Interviewer: What surface does this minibinder cover?

Designer: It covers a strand and the neighbouring helix of an OmpA family protein from Bacteroidota. Every structure and binding effect here is computed, not measured.

Interviewer: The target sequence is: MAKRIFESGSAAILPASVPELKKALLTLKNNVNMGMEIRGHTDDVGTEKYNLALSEARAKAVYDYLVSGGIEPSRLSYTGMGETQPIADNNTPEGRKQNRRTEFKVIAN

The 80-residue starting binder is: MTIRLFNEDDTFKAAFENERSGSREVRREGPKGSESAKREFAREAARAIRSSPDPDDPDIIVSLDQLPVLQLILEELKKR

Predicted starting complex, target first:
Amino acid sequence: MAKRIFESGSAAILPASVPELKKALLTLKNNVNMGMEIRGHTDDVGTEKYNLALSEARAKAVYDYLVSGGIEPSRLSYTGMGETQPIADNNTPEGRKQNRRTEFKVIAN
Amino acid sequence: MTIRLFNEDDTFKAAFENERSGSREVRREGPKGSESAKREFAREAARAIRSSPDPDDPDIIVSLDQLPVLQLILEELKKR
């Protein structure tokens, strides 16, 4: 199953990712005391400044989607991490694909 | 304790990291998409959280495609 939320170099949410975003929305609705920090990540291709801005815009797009779906903004935050938090080897195509990701940190509130 | 949920190709994975000791245990539950493996993991994760120093404030990081597993964990935590 594709995990891709965005086109390359874009912060526009792909229509194919909407089913997974709806699952995120339902999880938040089912757990009203739960918040999430939405964290955007890139691989190391491009400048750090560019990747920081891209990751933040991507995290914001997910944030905006969830707020538009009815989640109170105070339950959510977004942070661009750029390329600073790799989970796999940026020297391989497979590793770079894993690093291009959006994560959700659960926040108790 | 930190719980990271992720998939690697056809393999479902979770990592538990104990903040106190710094150790990390990766639990491999089986092929991606196995509902029984996801439910078994959720029961084990809930058990680990209940045994942690701060069971009311677990530190959980999930990818988008693992949010259904997060929901299962939260459901297990509501049980006694």

How do they meet?

Designer: On the binder's fourth strand, Ile60 and Val62 form backbone hydrogen bonds with target Val106 and Phe104. Its second helix adds Leu64, Leu67 and Leu70, while its Arg4 and Asp59 form salt bridges with target Glu103 and Lys105. Each round is compared with the working design, the best so far.

Interviewer: How do L64I, D65F and L67R fare in the second helix?

Designer: They rank far worse, with no reliable pose. Binder Leu64 originally rests against target Ile5, Glu20, Leu21 and Phe104, and binder Leu67 against Ala24 and Phe104, while binder Asp65 is peripheral. Arginine may bring charge into a largely nonpolar patch, though its effect isn't isolated.

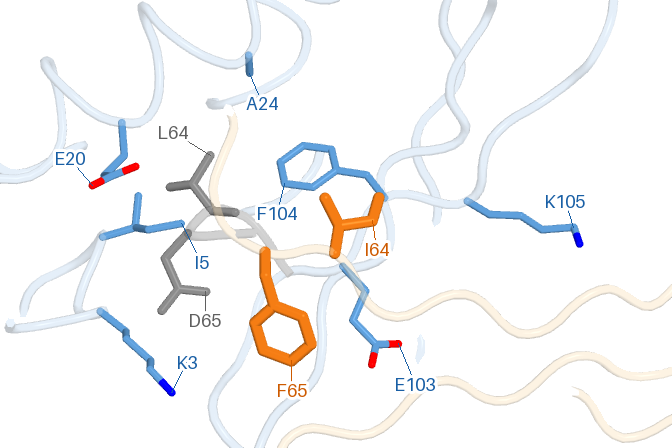
L64I and D65F near target Ile5, Glu20 and Phe104, with old side chains gray, new ones orange and target residues blue. The close-ups each come from a single predicted structure, whose polar contacts are dashed; the description keeps to bonds found in a majority of the models.

Interviewer: What about D59R in the fourth strand, with P68R in the second helix?

Designer: Affinity is expected to fall sharply. Binder Asp59 pairs with target Lys105, and binder Pro68 grazes target Lys23. The new placement is uncertain, but putting arginines near lysines plausibly introduces repulsion.

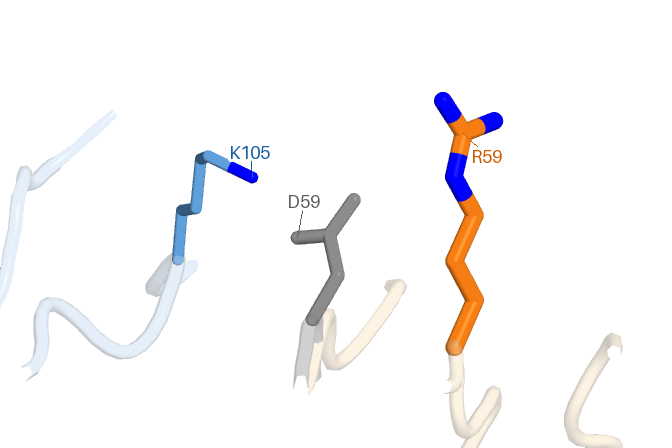
D59R beside target Lys105.

Interviewer: And I60H, L74M and K78L?

Designer: That variant ranks far worse and cannot be placed reliably. Binder Ile60 lies against target Val106, which may suit the more polar histidine poorly. The binder's helical Leu74 and Lys78 only brush the area around target Asn31, but could also matter.

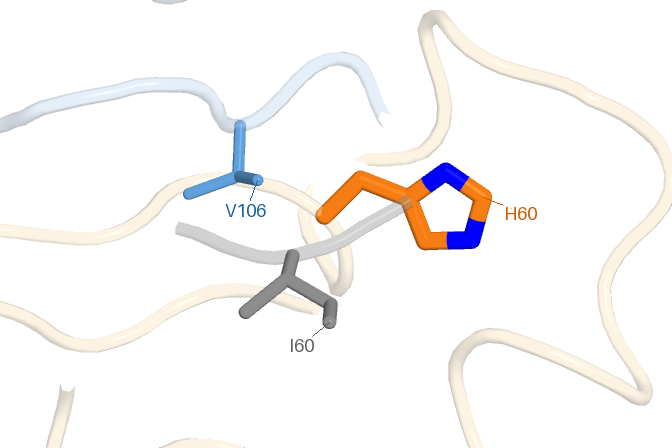
I60H beside target Val106.

Interviewer: What does V62L do together with P68E?

Designer: The pair ranks worse. Binder Val62 sits against target Phe104, and leucine adds bulk there, while glutamate replaces a rigid proline near target Lys23. With no dependable pose, the contacts don't explain the loss.

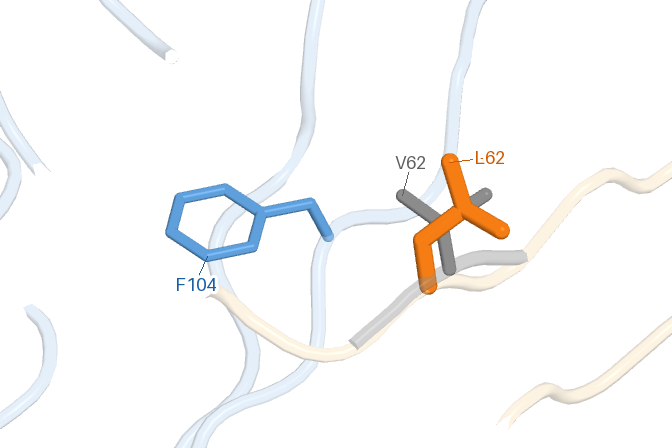
V62L beside target Phe104.

Interviewer: How about I61G in the strand and L70F in the helix?

Designer: They are expected to reduce affinity greatly, and the binding geometry is unresolved. Glycine removes the side chain that meets target Glu103 and Lys105, and may loosen the strand. Phenylalanine might also crowd the spot where binder Leu70 meets target Val106.

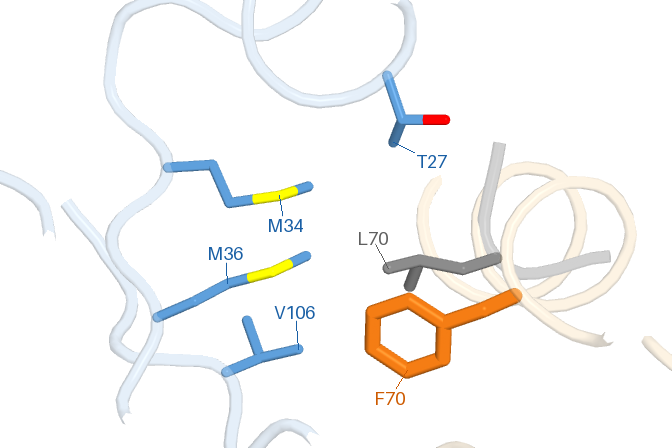
L70F among target Thr27, Met34, Met36 and Val106.

Interviewer: Where do V62T, L64V and K78F land?

Designer: They rank worse, with an uncertain placement. Threonine puts a hydroxyl where binder Val62 meets target Phe104, and valine has less reach than binder Leu64 toward target Ile5 and Leu21. Either could weaken the nonpolar contact, though the phenylalanine replacing binder Lys78 at the rim may share the blame.

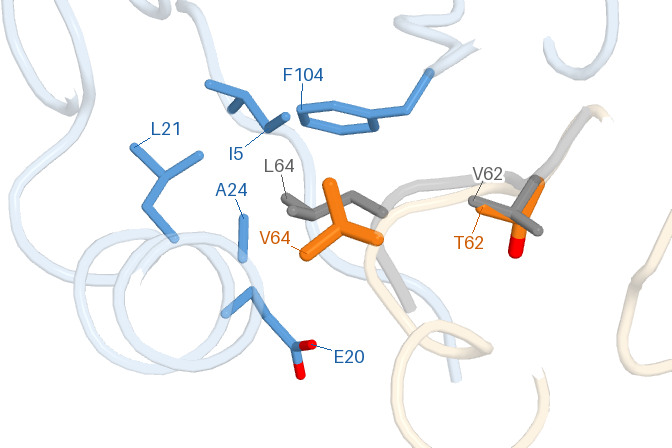
L64V and V62T near target Ile5, Leu21 and Phe104.

Interviewer: What happens with A37E, in the first helix, and I61T?

Designer: This round ranks worse, without a trustworthy pose, so the starting binder remains the working design. Binder Ala37 has no lasting target contact. Threonine keeps isoleucine's branching but is smaller and more polar, so it may cover the carbon stems of target Glu103 and Lys105 less well.

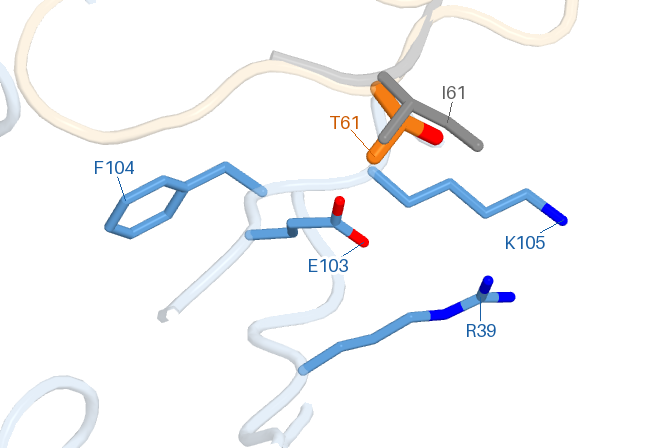
I61T near target Arg39, Glu103 and Lys105.

Interviewer: And D56T, in a loop, with I60W?

Designer: Together they are expected to enhance affinity, and both enter the working design. Binder position 56 has no steady target contact before or after. Binder Trp60 keeps the backbone hydrogen bond and side-chain contact with target Val106, and its broad ring may cover that nonpolar spot more fully, though neither substitution is tested alone.

Elsewhere, binder Arg4 is no longer close to the like-charged target Arg101. Binder Asp59 trades its salt bridge with target Lys105 for simple packing, and binder Val62 loses its side-chain contact with target Phe104.

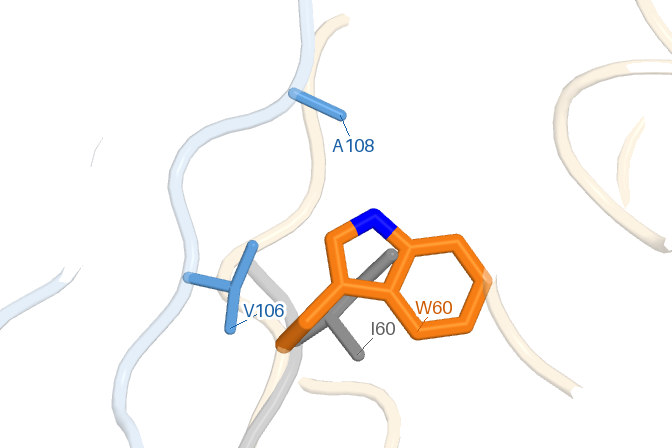
I60W beside target Val106 and Ala108.

Interviewer: What do L64W and D65V do in the second helix?

Designer: They rank far worse, and no clear pose emerges. Tryptophan may be too large for the space binder Leu64 fills among target Ile5, Glu20, Leu21 and Phe104. Binder Asp65 only skims target Ala2 and Glu20, but valine there removes a charge and could also contribute.

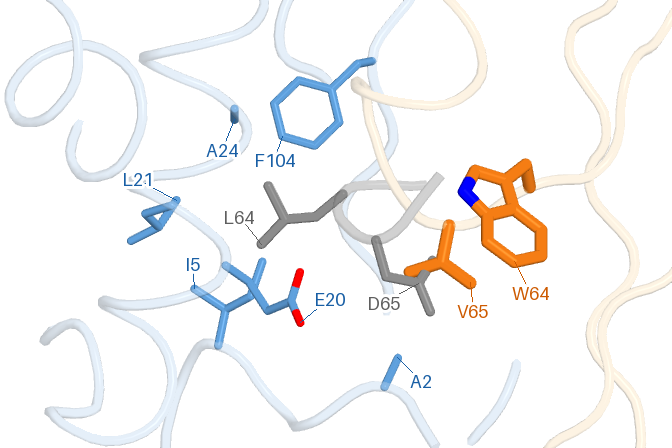
L64W and D65V near target Ala2, Ile5, Glu20 and Phe104.

Interviewer: How does I61K fare on its own?

Designer: It is expected to reduce affinity. Like the isoleucine, binder Lys61 lies against target Glu103, but it forms no salt bridge and brings its positive charge close to target Arg39. That repulsion is a likely cause. Binder Leu67 gains contact with target Phe104, while binder Asp59 stops packing against target Lys105.

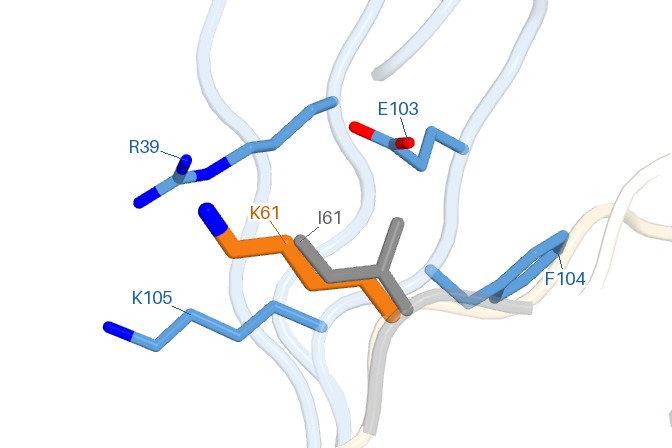
I61K near target Arg39 and Glu103.

Interviewer: And a lysine one position earlier, W60K?

Designer: That single substitution ranks far worse and leaves the placement in doubt. Binder Trp60 offers target Val106 a large nonpolar face, which a flexible, charged lysine probably cannot replace. The tryptophan stays.

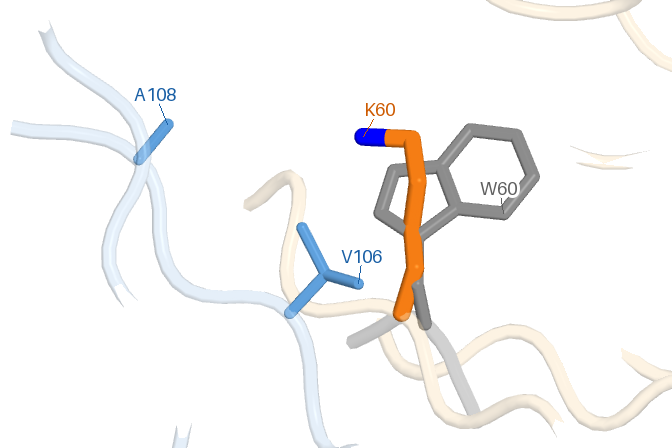
W60K beside target Val106 and Ala108.

Interviewer: What about L64W with D65M and Q71N?

Designer: A large drop in affinity is expected, with no credible pose. Binder Asp65 and Gln71 make only glancing contacts, the latter with target Thr27, Asn30 and Asn31. Both variants carrying Trp64 fare badly, which suggests crowding in the leucine's pocket, although both also lose Asp65.

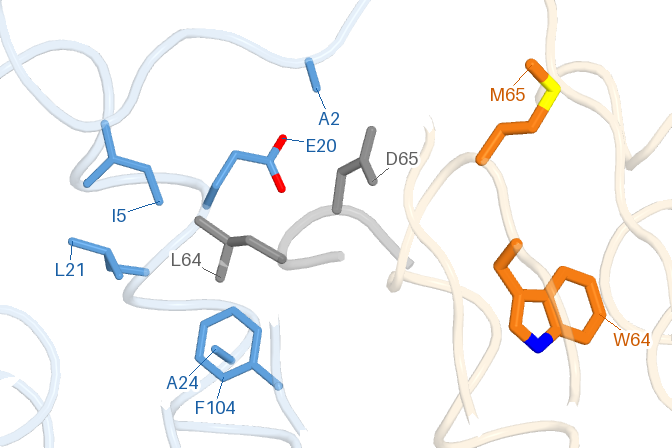
L64W and D65M near target Ile5, Glu20, Leu21 and Phe104.

Interviewer: What does V62L do by itself?

Designer: It ranks better and joins the working design. Binder Val62 at this stage holds target Phe104 only through a backbone hydrogen bond. Leucine keeps that bond and also packs against Phe104, probably thanks to its longer side chain. The earlier loss with V62L may therefore reflect P68E, or the different background before D56T and I60W.

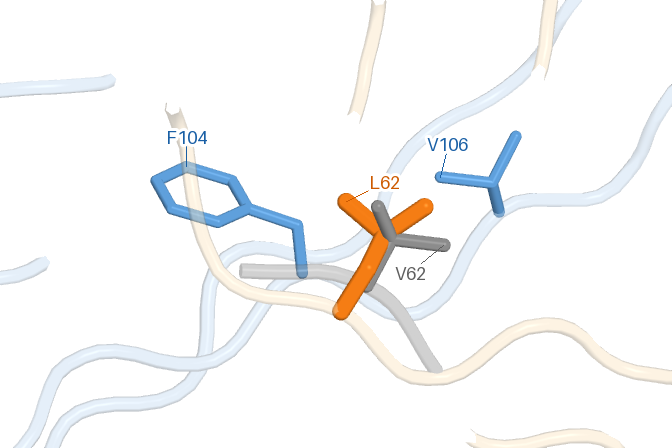
V62L beside target Phe104 and Val106.

Interviewer: How about D57V in the loop, with D65Y?

Designer: The combination ranks far worse, and its position on the target is unclear. Binder Asp57 merely grazes target Ala108 and Asn109, as binder Asp65 does target Ala2 and Glu20, so the contacts don't explain the result. Each variant replacing Asp65 has fared badly, but always alongside other substitutions.

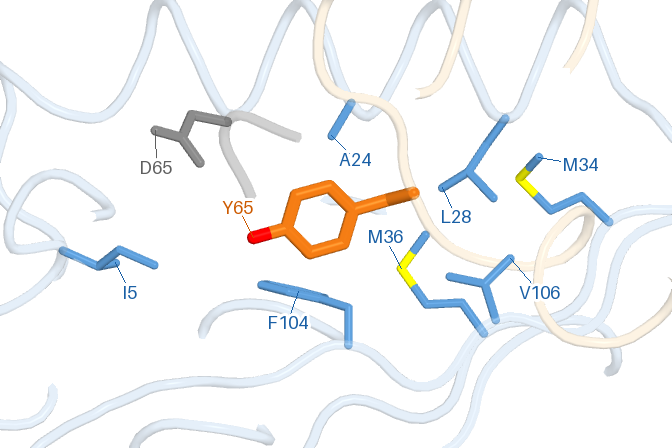
D65Y with target Ile5, Ala24, Met36 and Phe104.

Interviewer: What comes of D59E and K78R, which both keep their charge?

Designer: They are expected to enhance affinity, and both are carried forward. In the preceding working design, binder Asp59 both rests on target Lys105 and forms a salt bridge with it. The longer glutamate keeps those contacts and also reaches target Ile107. In the helix, binder Lys78 only brushes target Asn109, whereas Arg78 forms a hydrogen bond with target Asn31. Extra reach may help at either site.

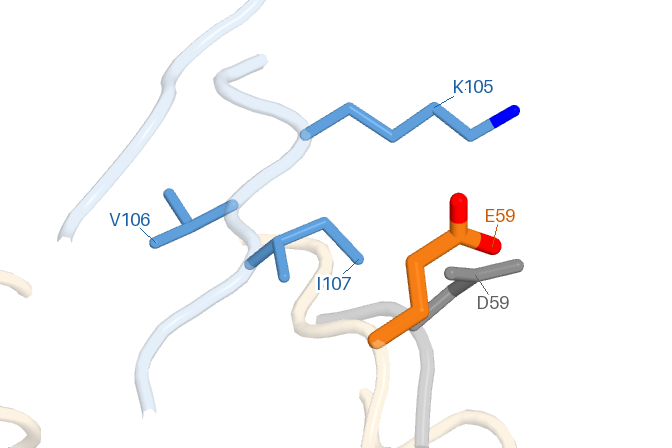
D59E beside target Lys105, Val106 and Ile107.

Interviewer: And D57Q, P58I and L67F?

Designer: This trio ranks better and becomes part of the working design. Binder Asp57 and Pro58 hardly touch the end of the target strand. Now Gln57 lies against target Ile107, while Ile58 pairs its backbone with that of target Ala108 and makes a backbone hydrogen bond to target Asn109. Proline lacks a backbone amide hydrogen, so replacing it may let the strand pairing extend.

In the helix, binder Leu67 meets target Ala24 and Met36, and the larger Phe67 adds Thr27, Phe104 and Val106. Binder Lys32 and Trp60 also gain hydrogen bonds to the backbones of target Met1 and Ala108, respectively, and binder Leu62 reaches target Val106. The credit can't be divided among the substitutions.

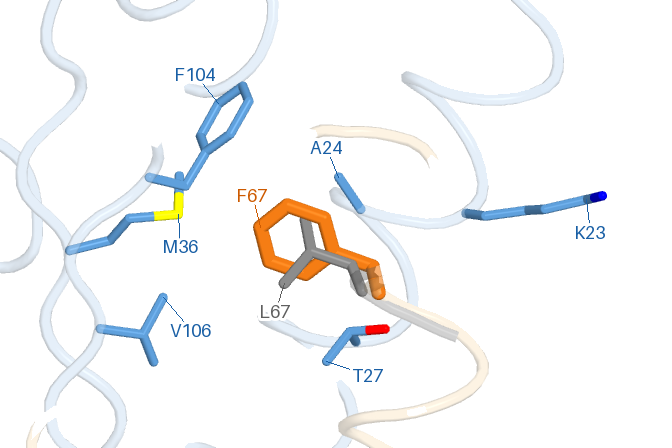
L67F among target Ala24, Thr27, Met36, Phe104 and Val106.

Interviewer: Which design is best overall?

Designer: The one carrying D56T, D57Q, P58I, D59E, I60W, V62L, L67F and K78R. It ranks far better than the start, and its interface is predicted with confidence.

Its sequence is: MTIRLFNEDDTFKAAFENERSGSREVRREGPKGSESAKREFAREAARAIRSSPDPTQIEWILSLDQFPVLQLILEELRKR

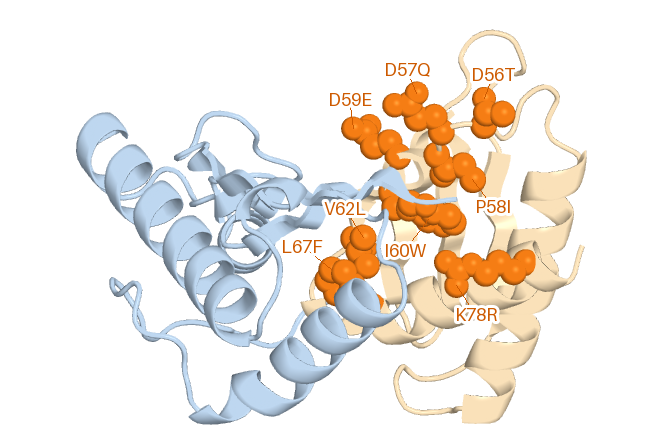
The whole final complex, with the target pale blue, the binder pale orange and side chains that differ from the start as orange spheres.

Interviewer: So what does this target want from a binder?

Designer: The predictions favor a strand that pairs with the target's backbone, with binder positions 58, 60 and 62 facing target Ala108, Val106 and Phe104. Isoleucine, tryptophan and leucine fill those places in the best design, and single substitutions support tryptophan over lysine at 60 and leucine over valine at 62. Between them, the favored binder has an acidic residue at 59 for target Lys105 and keeps isoleucine at 61.

They also favor a nonpolar helix face, with leucine at binder position 64 against target Ile5, Leu21 and Phe104, phenylalanine at 67 spanning the target's helix and strands, and leucine at 70 on target Val106. Around the edge, binder Arg4 pairs with target Glu103, and binder Gln71 and Arg78 form hydrogen bonds with target Asn31.

The clearest thing they disfavor is lysine at binder position 60 or 61. Less certainly, because the evidence comes from combined substitutions, they argue against arginine at 59 or 67, reshaping Leu64, and swapping Asp65 for a hydrophobic residue.